Mutational analysis of a minibinder against a DUF3313 domain-containing protein

The target is a DUF3313 domain-containing protein.

Target sequence: MKISRKFFTGAVLSSLVLAGCTSQITEKDQYSGFLPNYDGLVEVTTPSGDKALRWVAPGFNPNAYNTVVFNELQMYPAPKPDERVNMQTLDQLQTFTTTSVKNTLAQKYTVVANEQSVPAGGKALILHAAITGVTAANEGMKWYEVIPIAAVVGATSAATGHRDQNTELYIEADLVDAKSGLPVVKTVRKVFGKTLENDSQAITADDFKEAIKHVTNDMQALLK

Starting binder sequence: QPRYPSERSRREWAEYDRLADRFLDSPAGFSPEELRFLRQKAHKQPFGFRRKRRILRLLRALA

All structures and mutational effects described here come from computation, and none was measured experimentally.

Step 1. W13L and R50K are introduced into the starting design, the first baseline. Binder W13, in helix 1, lies against target Y76 and P77 and hydrogen-bonds to the S32 backbone; binder R50, in helix 3, forms a salt bridge with target E83. The pair is predicted to be neutral and is not kept. L13 retains the packing without the hydrogen bond, while K50 keeps the salt bridge and adds target D82 in a shifted pose, so gains may offset losses.

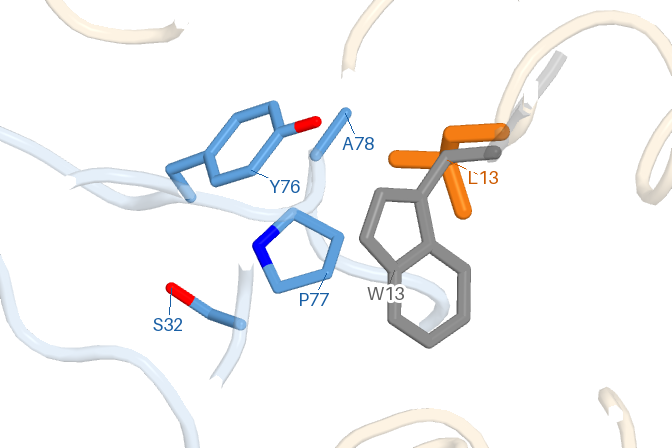
W13L near target S32, Y76 and P77, with the old side chain gray, the new one orange and target residues blue. Only one of the repeated predictions is pictured each time, with dashes for its possible hydrogen bonds; the text goes by what most predictions agree on, which may be fewer bonds.

Step 2. S6N changes a loop residue that grazes target G33 and F34, and F47L changes one that rests on target P79, L90, G133 and V134. The variant scores far below the baseline and is discarded. It has no reliable pose, so contacts cannot show which mutation is responsible.

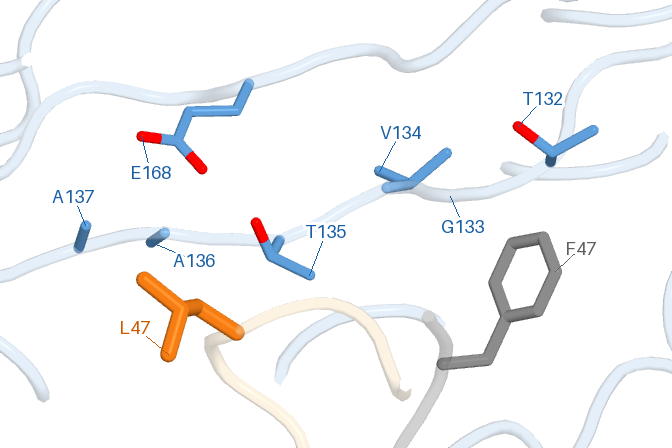
F47L overlaid on the baseline pose, near target T132, G133 and V134.

Step 3. P5L and P46Y replace loop prolines, the first touching target F34 and Y76, the second target P77, T132 and G133. The modelled interface deteriorates sharply, and the baseline stands. The binder cannot be placed with confidence; added bulk or lost loop rigidity may be the cause.

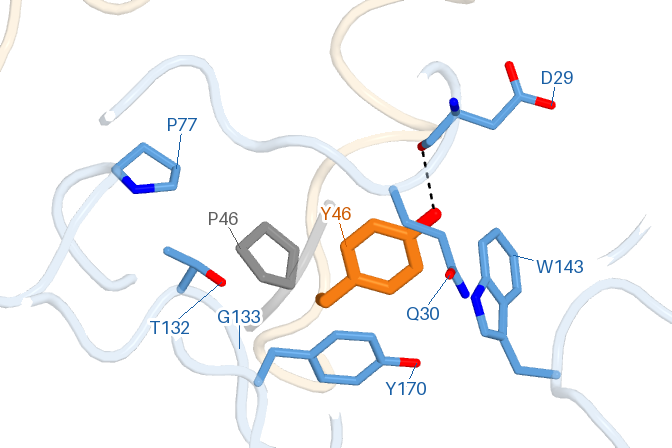
P46Y with target Q30, P77, T132 and Y170.

Step 4. Y4F is paired with S6V. Binder Y4 sits against target F34, L35, P36, H128 and D174 and hydrogen-bonds to D174, whereas binder S6 is peripheral. Predicted to be very harmful, the pair is dropped. No dependable pose emerges. Losing the tyrosine hydroxyl is a plausible cause, although S6V may contribute.

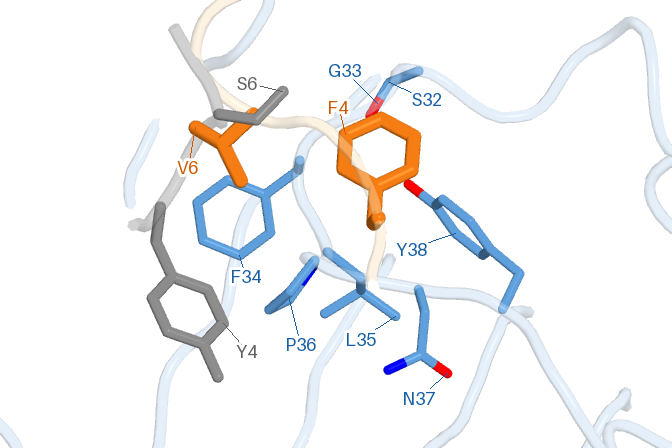
Y4F and S6V overlaid on the baseline pose, near target G33, F34, L35 and P36.

Step 5. P46V and F47K alter adjacent loop residues that together cover target P77, P79, L90 and T132 to V134. By the model, this variant is less likely to bind, and it is set aside. Its placement is uncertain, but a charged lysine probably suits this largely nonpolar patch poorly.

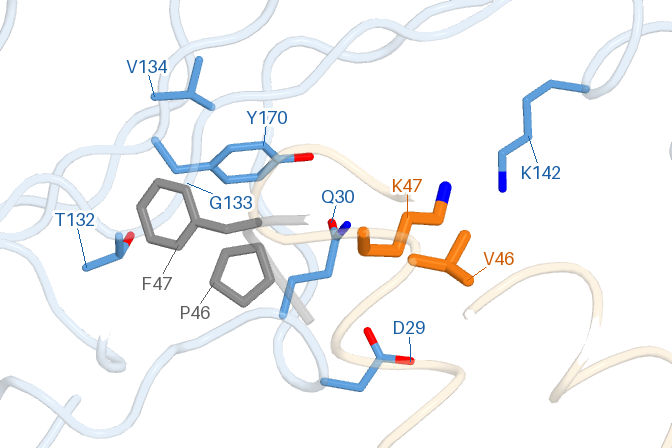
P46V and F47K overlaid on the baseline pose, near target Q30, T132, G133 and V134.

Step 6. D17A removes a helix 1 carboxylate that only brushes target K80, and F47P removes the ring lying on target P79 and L90. The combination is predicted to be strongly deleterious and is not retained. There is no trustworthy pose to inspect, though proline could both reduce packing and distort the loop.

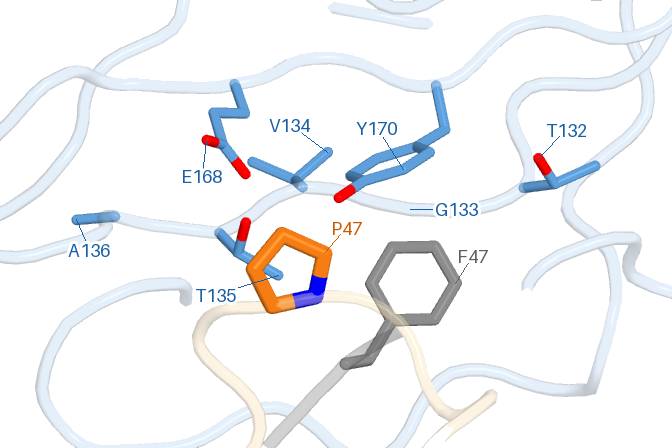
F47P overlaid on the baseline pose, beside target T132 to A136.

Step 7. P5W enlarges the residue against target F34 and Y76, while R51Q neutralizes a helix 3 arginine touching the like-charged target K80. The result scores well below the baseline, which stays in place. With no convincing pose, one can only suggest that tryptophan fits badly enough to outweigh any relief of repulsion.

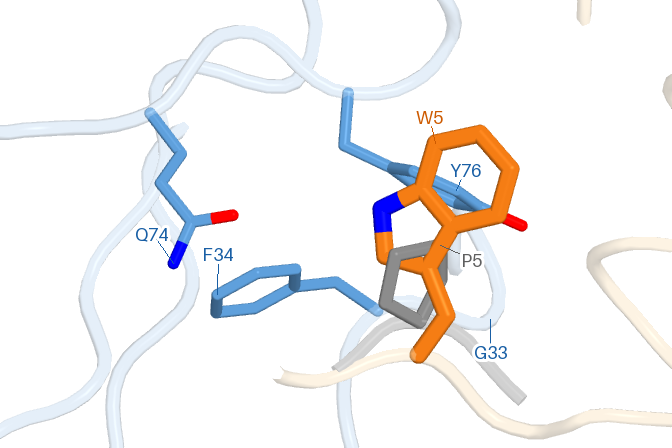
P5W with target G33, F34, Q74 and Y76.

Step 8. R10F and D17T both fall in helix 1, where the R10 backbone hydrogen-bonds to target Y76 and D17 lightly contacts target K80. The model finds binding much less likely, and neither is kept. The pose is unresolved, and the old contacts do not explain the result, since a backbone bond does not itself require arginine.

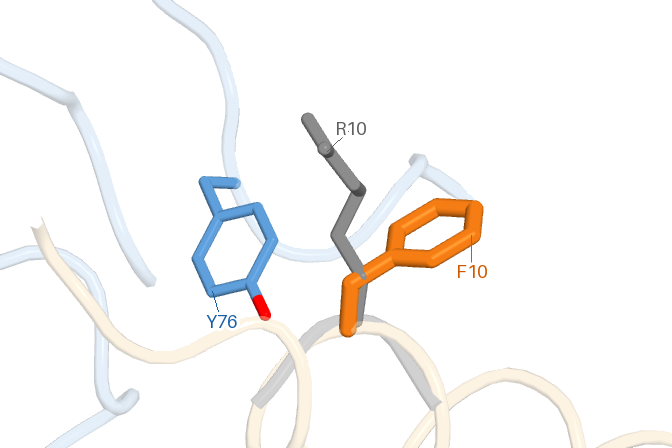
R10F overlaid on the baseline pose, beside target Y76.

Step 9. F47L, at the position facing target P79, L90, G133 and V134, is now combined with F49H, at a helix 3 residue whose backbone bonds to target D82. The variant scores about level with the baseline and is not adopted. L47 touches target P79, T132 and G133 but misses L90 and V134, and H49 loses the backbone bond. Leucine seems tolerable here, which casts suspicion on S6N in step 2 without isolating it.

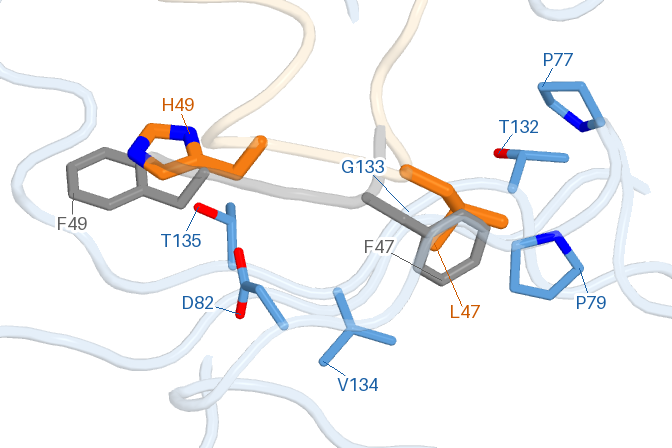
F47L and F49H with target P79, D82, T132 and G133.

Step 10. S9L and G48R replace small residues. Binder S9, in helix 1, nestles against target G33 and Y76 and hydrogen-bonds to S32 and Y76; binder G48, in a loop, shares a backbone hydrogen bond with target K80. A large deterioration of the modelled interface rules the pair out. No pose is well defined, perhaps because these sites lack room for long side chains.

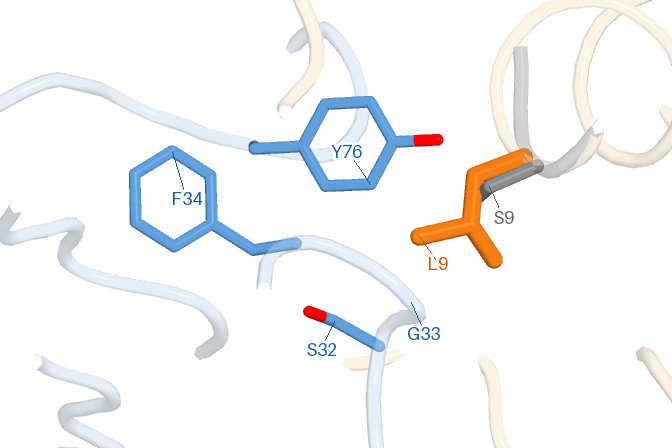
S9L overlaid on the baseline pose, with target S32, G33, F34 and Y76.

Step 11. S6E and D17R change the charge at positions in slight contact with the target, at G33 and F34 and at K80 respectively. Together they are predicted to be highly harmful and are rejected. The binder's placement is unreliable, but repulsion between binder R17 and target K80 could play a part.

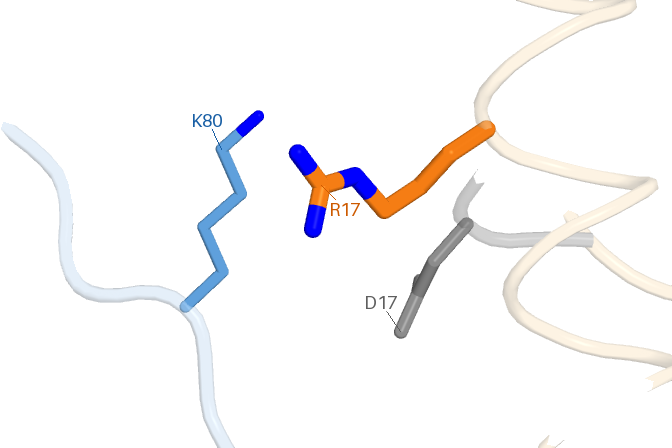
D17R beside target K80.

Step 12. R3H alters a loop residue skimming target F34 and P36, and R10Y alters the residue whose backbone bonds to target Y76. The design scores below the baseline and is dropped. It yields no credible pose. As in step 8, an aromatic residue at position 10 accompanies a loss, though its own effect is unknown.

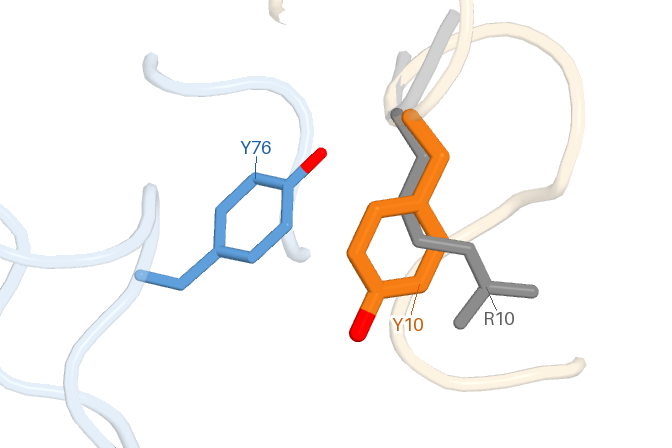
R10Y beside target Y76.

Step 13. P5I replaces the proline on target F34 and Y76, and R50F replaces the arginine paired with target E83. Binding becomes far less likely, by the model, so the baseline is unchanged. No pose can be trusted. Phenylalanine cannot form the salt bridge, and the losses accompanying leucine, tryptophan and isoleucine suggest that position 5 prefers proline.

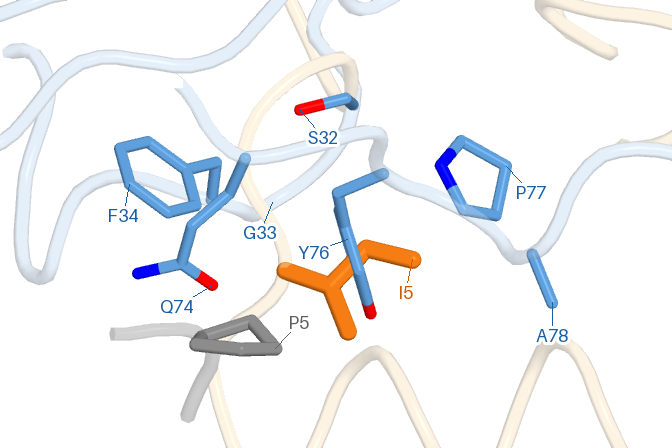
P5I overlaid on the baseline pose, near target G33, F34 and Y76.

Step 14. P46M replaces the loop proline on target P77, T132 and G133, and R53K changes a helix 3 residue with no persistent target contact. This variant scores far above the baseline and takes its place. In a shifted pose, M46 reaches target Q30 and Y170, the backbones of M46 and G48 hydrogen-bond to that of target V134, and binder F47 gains target I131. Binder S9 and K44 give up some contacts, and K53 only grazes target E145. Unlike proline, methionine has a backbone NH and lets the loop adjust, which may favor pairing with the target strand. P46M is thus the likelier contributor, although it is not tested alone.

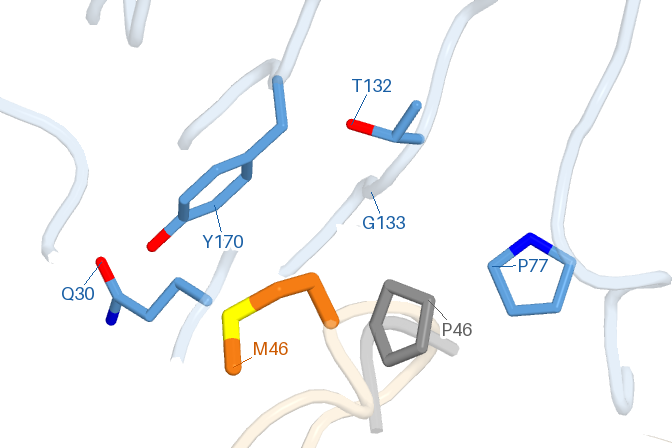
P46M with target Q30, P77, T132, G133 and Y170.

Step 15. S6P and F49M are made on the new baseline, where S6 has no stable contact and F49 just reaches target T135 and A136. The pair is predicted to be markedly deleterious and is discarded. The pose moves again: P6 meets target F34 and L35, while M49 settles on target M75, L90 and I131. Binder F47 loses target M75 and L90, and binder M46 loses target Q30, suggesting that M49 competes with F47 and displaces the loop.

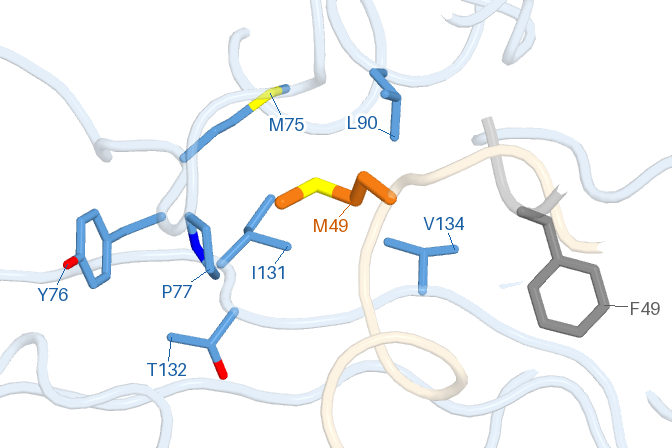
F49M near target M75, L90 and I131, with the previous binder overlaid on the new pose.

Step 16. S6P is combined with K41M in helix 2; neither old residue contacts the target consistently. The modelled interface improves, and both mutations are kept. P6 again lies on target F34 and L35, binder S9 regains target G33, and binder D17 trades packing on target K80 for a salt bridge. M41 makes no lasting contact, so proline packing and loop stiffening are the more apparent explanation. This also points to F49M as the probable liability in step 15.

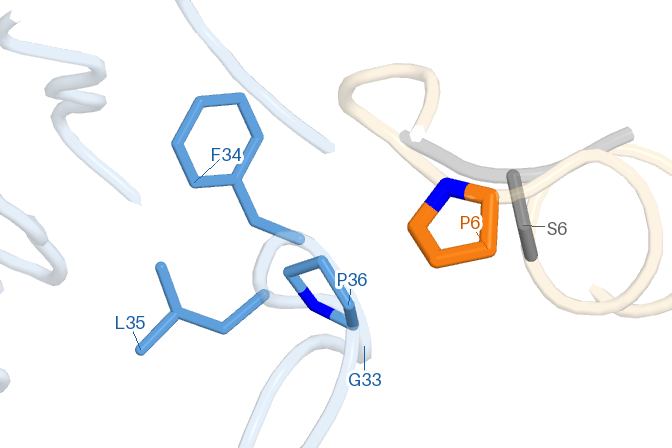
S6P with target G33, F34, L35 and P36.

The best design carries S6P, K41M, P46M and R53K. It scores far above the starting design, and its interface is predicted with confidence.

Final binder sequence: QPRYPPERSRREWAEYDRLADRFLDSPAGFSPEELRFLRQMAHKQMFGFRRKKRILRLLRALA

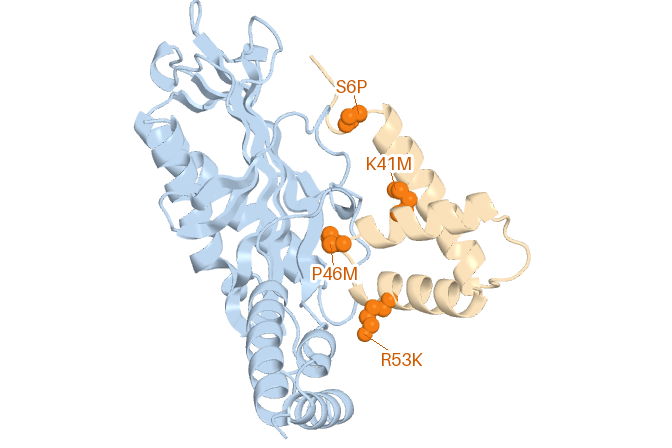
The final complex, with the target pale blue, the binder pale orange and side chains that differ from the start as orange spheres.

The predictions favor a binder that engages the target's F34 to P36 loop and Y76 with rings and small polar groups. On the binder, this means tyrosine at position 4 to bond with target D174, prolines at 5 and 6, and serine at 9 to bond with target G33 and Y76. Position 13 suits a hydrophobic residue against target Y76 and P77, with leucine apparently tolerated in place of tryptophan.

Along the target's I131 to V134 strand, they favor methionine at binder position 46, with its backbone free to pair with target V134, and a large nonpolar residue such as phenylalanine at 47, covering target M75, P79 and L90. Complementary charges complete the modelled interface: aspartate at 17 for target K80, and arginine or lysine at 50 for target E83.

Changes to avoid in the binder, by these predictions, include replacing Y4 or P5, enlarging S9 or G48, aromatic residues at 10, lysine or proline at 47, methionine at 49, and removing or reversing the charges at 17 and 50. Because every mutation is tested with a partner, these preferences for individual positions remain inferences.